Nanobody design against a Bacteroidales BNR/Asp-box repeat protein

The site on this BNR/Asp-box repeat protein from Bacteroidales consists mostly of β-strands, where leucines lie among polar and charged residues. A binder has to cover the greasy side chains without leaving the neighboring polar groups buried and short of hydrogen-bond partners.

Target sequence: MPQLVTCGSEFLRINAQKNSIEYSSNGGRTWHNRFCMSSVGTFRDLLVMGADLFAATSKGLYWSRNGGATWVTRYNNSAVGEFQTLATDGAVLLAGTSKGLFASRNQGMTWERRR

Starting nanobody (VHH): QVQLVESGGGLVQAGDSLRLSCAASGRVDSIPFMAWFRQAPGKEREFVAAISWNDGSTYYADSVRGRFTISKDNAKNTVNLRMNSLKSEDTAIYYCAATSFYHLSANGPDLFMEYWGQGTQVTVSS

Predicted starting complex, target first:
């Protein structure tokens, strides 16, 4: 199932076969590459939270402020497990990981287990 | 808090249609996302369909795409699942779920659900 998010005036998605971030400026009619470097690992999920874009990857949680054109490690401590899925209510960032459900109130910098 | 009550389950024959309903009550203004899950005997609970109250966007598991339709009734705070062309493998307990968190992905959608109904049994005989 393609994972598609709205970021500003663009749609973004993961192309799992290329392990790349693609964008569309025309409502998903055409798609272009934005990021295809393996330095962040394998992309698993994307989430927009305000001005921030987060990616769950095989190498941890990554963060972008420019629509996925560049990525910075936000969290890579194995204590929370492998990041798999992301969600938000606008204030709290949730992550489904190999070790369970975790929450961050500071945009992914620290995490605590949810029950 | 939010309470979810499912209805509409039953025993039907393969090829039949069935309509499930989920009524939400309580603080429903804080749940932008509602979904149906199902659990067959001996299997993990699996995602079926979801709908966003914000824009009406719908999402379906591949196994039900084209056969099931999720819809909402804003006036009644109700989400419906119309299930057409039912198969024996659709036999399961169907659960309504809701969350204040948005953005579902295929990797673990039930982990983000905050509220669950008690479930309604759907049995499809051949």
């Amino acid at each position: 199932m393609p994972q598609l998010v709205t970021c500003g005036s663009e749609f973004l998605r993961i192309n799992a076969q290329k392990n790349s971030i693609e964008y569309s400026s025309n409502g998903g009619r055409t798609w272009h590459n934005r990021f295809c470097m393996s330095s962040v690992g394998t992309f698993r999920d994307l989430l927009v939270m305000g001005a921030d874009l987060f990616a769950a990857t095989s190498k941890g949680l990554y963060w972008s402020r420019n629509g996925g054109a560049t990525w910075v490690t936000r969290y890579n401590n194995s204590a929370v497990g492998e990041f798999q899925t992301l969600a938000t209510d606008g204030a709290v960032l949730l992550a489904g990981t190999s070790k369970g459900l975790f929450a961050s109130r500071n945009q992914g910098m620290t995490w605590e287990r949810r029950r | 808090q939010v309470q979810l009550v499912e209805s509409g389950g039953g025993l039907v024959q393969a090829g039949d249609s069935l309509r499930l309903s989920c009524a939400a009550s309580g603080r429903v203004d804080s749940i932008p996302f509602m979904a149906w899950f199902r659990q067959a005997p001996g299997k993990e609970r699996e995602f079926v369909a979801a709908i966003s109250w914000n824009d009406g966007s719908t999402y379906y598991a591949d196994s039900v795409r084209g056969r099931f339709t999720i819809s909402k009734d804003n006036a009644k705070n109700t989400v419906n699942l119309r299930m057409n062309s039912l198969k024996s493998e659709d036999t399961a307990i169907y659960y309504c779920a809701a969350t204040s968190f948005y953005h579902l992905s295929a990797n673990g959608p039930d982990l983000f659900m905050e509220y669950w109904g008690q479930g309604t049994q759907v049995t499809v005989s051949s």

All structures and binding outcomes here come from computation, not measurement. Residues are numbered sequentially along each chain, not by an antibody scheme.

The starting nanobody engages through CDR3. Its F101 rests against target T88, D89, V92 and L94, and its F112 against target T85, L86, A87, L94 and L101. Binder Y102 pairs backbone to backbone with target T88, while binder H103 hydrogen-bonds to target D45 and the L46 backbone. Every swap is in the binder, and each variant is made from and compared with the best design so far, the incumbent.

1. P32Y in CDR1, with S100P and Y102R in CDR3, is predicted to weaken binding. P32 has no steady contact and S100 only grazes target T88 and D89, but Y102 packs against T88. The variant has no reliable pose. Proline may distort the loop near the backbone pairing, though the swaps cannot be judged separately.

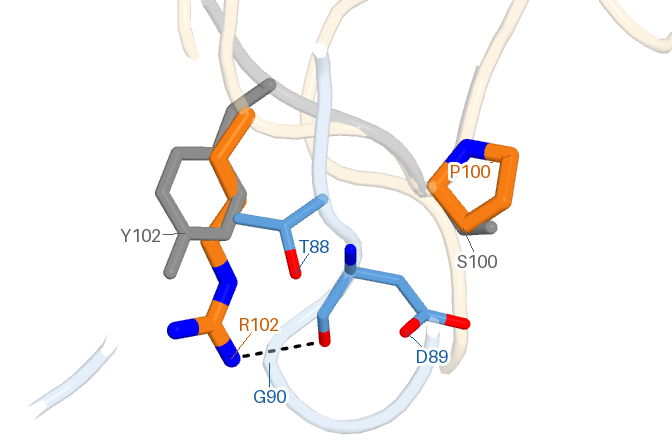
Y102R and S100P near target T88, D89 and G90, with old side chains in gray, new ones in orange and target residues in blue. Throughout, dashed lines are the polar contacts of just the one model drawn; some don't hold up in repeat predictions, and the text doesn't count them.

2. The combination of P32G, S100G, Y102S and G108N is inferior by the score, and its placement is uncertain. Like P32, G108 has no steady contact to lose. Serine gives up the ring that lies against target T88, and the new glycines may loosen the loops.

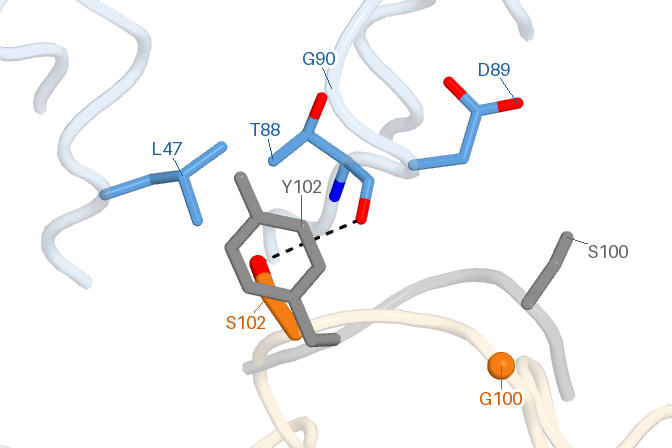
Y102S and S100G with target L47, T88, D89 and G90.

3. With E114D in CDR3, the nanobody is expected to be a weaker binder and has no dependable pose. The swap shortens the side chain and keeps its charge. E114 makes no steady contact, so the contacts leave this unexplained.

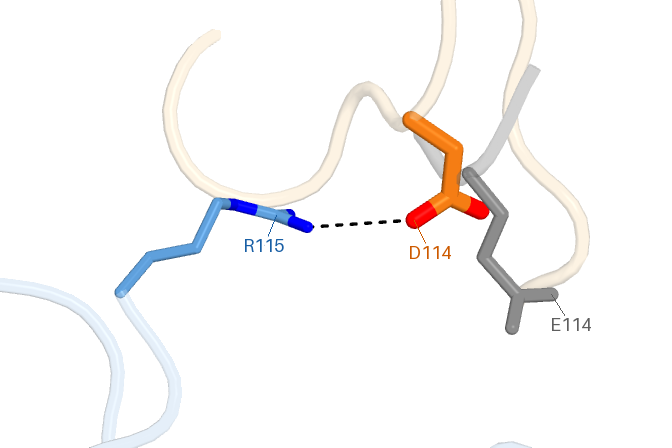
E114D beside target R115.

4. G56D in CDR2 is predicted to weaken binding. G56 has no lasting contact with the target, yet the variant cannot be placed with confidence. The interface offers no reason, although the turn may favor glycine's flexibility.

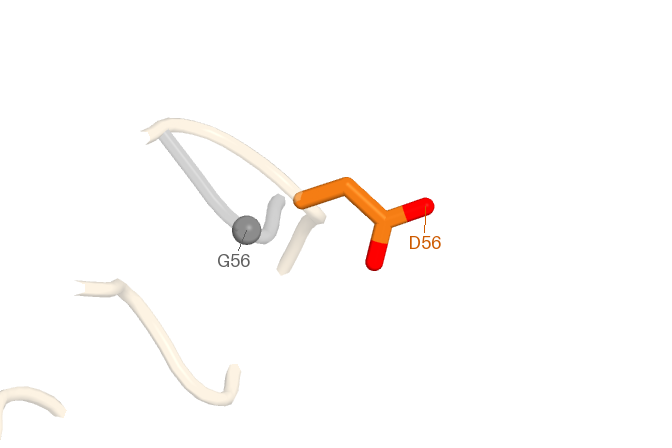
G56D, with no target residue close enough to draw.

5. The variant carrying F101N, A106W, G108S and F112D is inferior by the score and finds no convincing pose. A106 only brushes target M1 and Q3, but both phenylalanines cover nonpolar surface around target L94. Putting an amide and a carboxylate there plausibly costs packing and buries groups that prefer water.

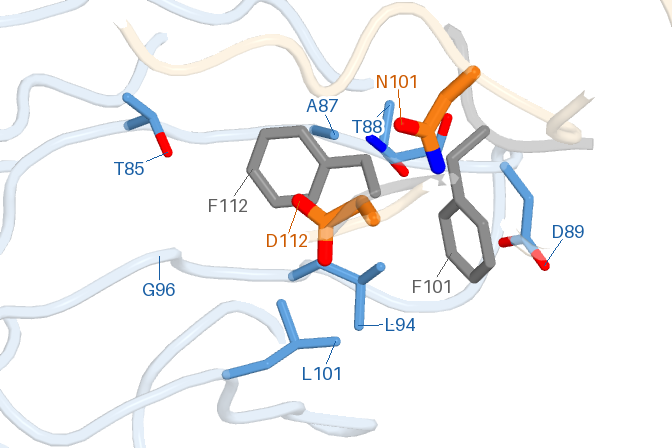
F101N and F112D laid onto the earlier design's pose, with target T85, A87, T88, D89, L94 and L101.

6. F101Y, N107K and F112Y together give what is expected to be a weaker binder, with an unresolved pose. The rings remain, but their added hydroxyls may fit poorly among the target's leucines. Lysine also adds charge where N107 skims target Q3, R44 and T85, so the tyrosines need not be the cause.

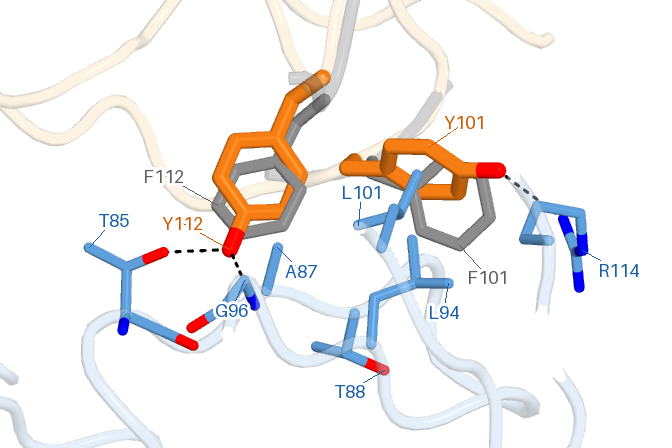
F112Y and F101Y with target T85, A87, T88, L94, L101 and R114.

7. S100T alone is inferior by the score. It adds a methyl group to a residue that scarcely reaches target T88 and D89. Such light contact does not explain why the pose becomes uncertain.

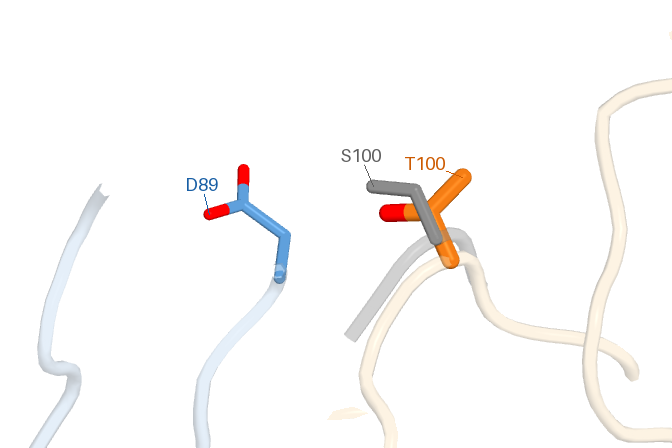
S100T next to target D89.

8. F33Y in CDR1, joined by S100T, H103V and L104G, is predicted to strengthen binding, and this variant becomes the incumbent. V103 gives up histidine's hydrogen bonds and lightly touches target L47, L86 and A87. Where L104 had no steady contact, G104 forms a backbone-to-backbone hydrogen bond with target L86. Elsewhere, binder Y59 gains packing on target Q3, binder P109 on target T85, and the binder's S105 backbone bonds to target D45. Smaller side chains may let CDR3 lie closer to the strand, though no swap is isolated. Y33 makes no steady contact, and T100, unfavorable alone, just grazes target D89.

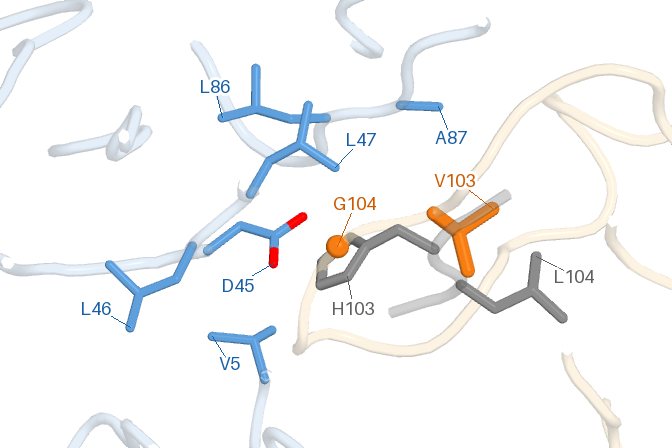
H103V and L104G among target V5, D45, L46, L47, L86 and A87.

9. Adding A106M, N107D and G108R yields a design that is superior by the score, and all three carry forward. A106 had packed on and backbone-bonded to target D45, whereas M106 only brushes target Q3. Position 107 trades a hydrogen bond to Q3 for one to the target's M1 backbone, where a carboxylate could suit the positively charged amino terminus. R108 has no steady partner, and binder P109 and F112 lose some packing, so the contacts explain the gain poorly.

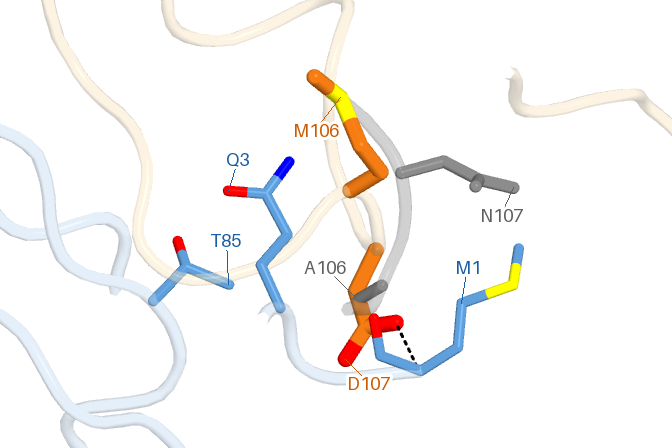
A106M and N107D with target M1, Q3 and T85, the old binder laid onto the new pose.

10. D110E is predicted to strengthen binding and joins the incumbent. D110 had fleeting contact with target R115, and E110 has no steady contact at all. However, binder R108 now hydrogen-bonds to target Q84. The benefit seems indirect, perhaps because the longer acid changes how the loop presents the arginine.

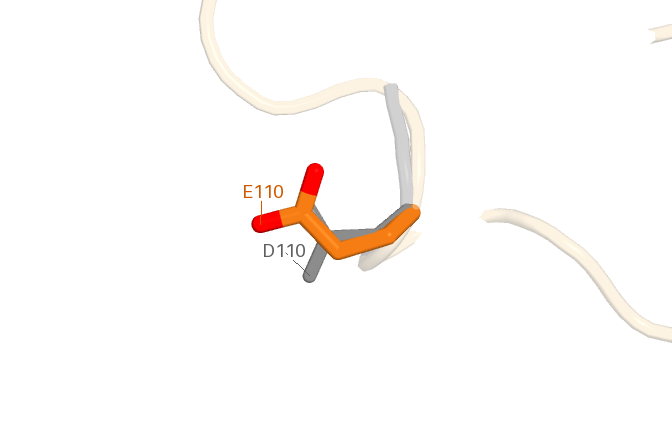
D110E, with no target residue near enough to show.

11. With G104L, M106A, D107N and R108M, the design is expected to be a far weaker binder, and no trustworthy pose emerges. M106 and D107 only graze target M1 in the incumbent, so the other swaps are likelier causes. Leucine may obstruct the backbone pairing of position 104 with target L86, and a methionine side chain cannot replace R108's hydrogen bonds to target Q84 and the T97 backbone.

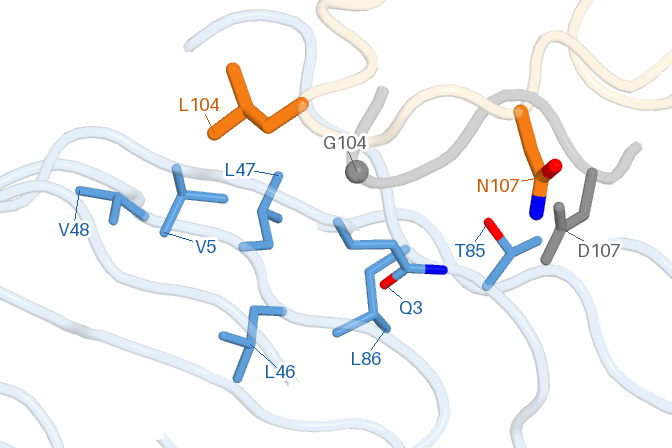
G104L and D107N with target Q3, V5, L46, L47, T85 and L86.

12. T100G, F101Y and G104L make a variant that is far inferior by the score and cannot be reliably placed. T100 has little contact to lose, but F101 fits against target A87, T88, D89, V92 and L94, where a hydroxyl may be unwelcome. G104L is shared with variant 11, which suggests, without proving, that this loop now needs the room glycine leaves.

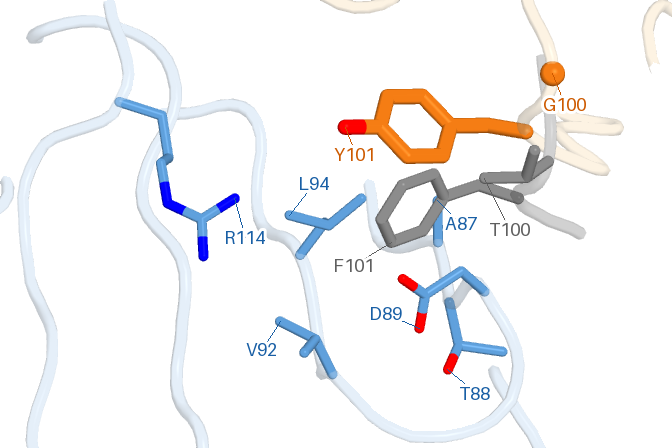
F101Y and T100G with target A87, T88, D89, V92, L94 and R114.

13. R108K is predicted to weaken binding. Lysine keeps the positive charge and the hydrogen bond to target Q84, but loses the bond to the target's T97 backbone. Arginine's broad guanidinium group probably bridges these partners more easily than a single amine can.

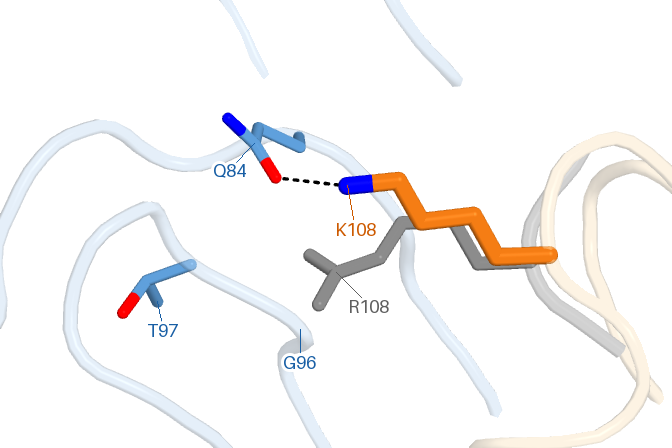
R108K with target Q84, G96 and T97.

14. The set F101L, R108T, L111E and M113Q is expected to make a far weaker binder, and its pose is undetermined. Leucine offers less surface than the F101 ring, and threonine is probably too short for R108's partners. L111 packs on target G96 and L101, a poor setting for glutamate's charge, and bonds through its backbone to target R115. M113 only skims R115. Several losses may add up here.

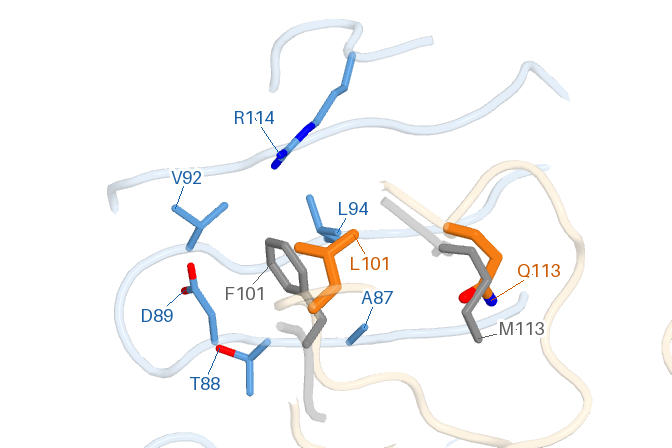
F101L and M113Q laid onto the earlier design's pose, with target A87, T88, D89, V92, L94 and R114.

15. P109I is superior by the score and is kept. Neither the proline nor the isoleucine holds a steady contact, but binder S105 gains a hydrogen bond to the target's M1 backbone and binder M106 now packs on target Q3. Removing proline's ring constraint may let the loop settle against the target's amino terminus.

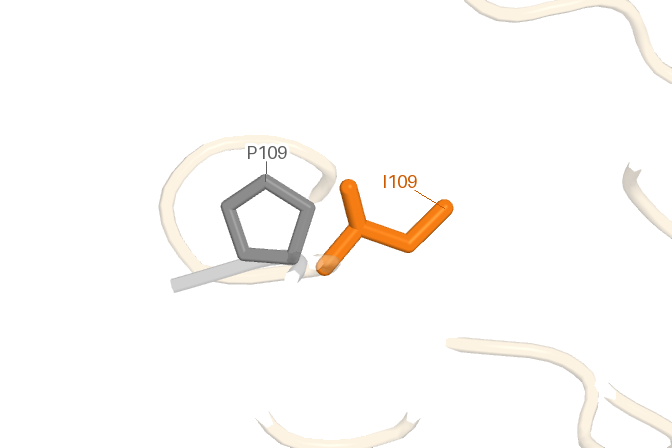
P109I, with no target residue within drawing range.

Variant 15 is the best design overall, carrying F33Y, S100T, H103V, L104G, A106M, N107D, G108R, P109I and D110E. It is expected to be a far stronger binder than the start, and its interface is modelled with confidence.

Final sequence: QVQLVESGGGLVQAGDSLRLSCAASGRVDSIPYMAWFRQAPGKEREFVAAISWNDGSTYYADSVRGRFTISKDNAKNTVNLRMNSLKSEDTAIYYCAATTFYVGSMDRIELFMEYWGQGTQVTVSS

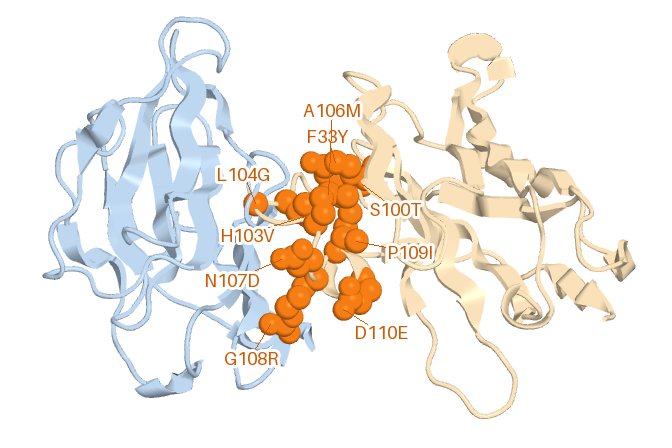
The whole final complex, with the target pale blue, the binder pale orange and side chains that differ from the start as orange spheres.

For this target, the predictions favor a CDR3 that combines nonpolar packing with backbone pairing. Binder F101, L111 and F112 cover the surface around target A87, V92, L94 and L101. Binder Y102 pairs with the target's T88 backbone, and binder G104, next to the compact V103, pairs with those of target L86 and Q3. Arginine is preferred to lysine at binder position 108, facing target Q84. At the target's amino terminus, binder Y33 and Y59 hydrogen-bond to Q3 and binder M106 packs on it, while binder S105 and D107 bond to the M1 backbone. Binder I109 and E110 appear to help indirectly.

The predictions argue against polar replacements at binder positions 101, 111 and 112, and against restoring bulk at 104, though these changes are tested only in combinations. The single swaps G56D and E114D are also disfavored, so a position without steady contacts is not necessarily free to change.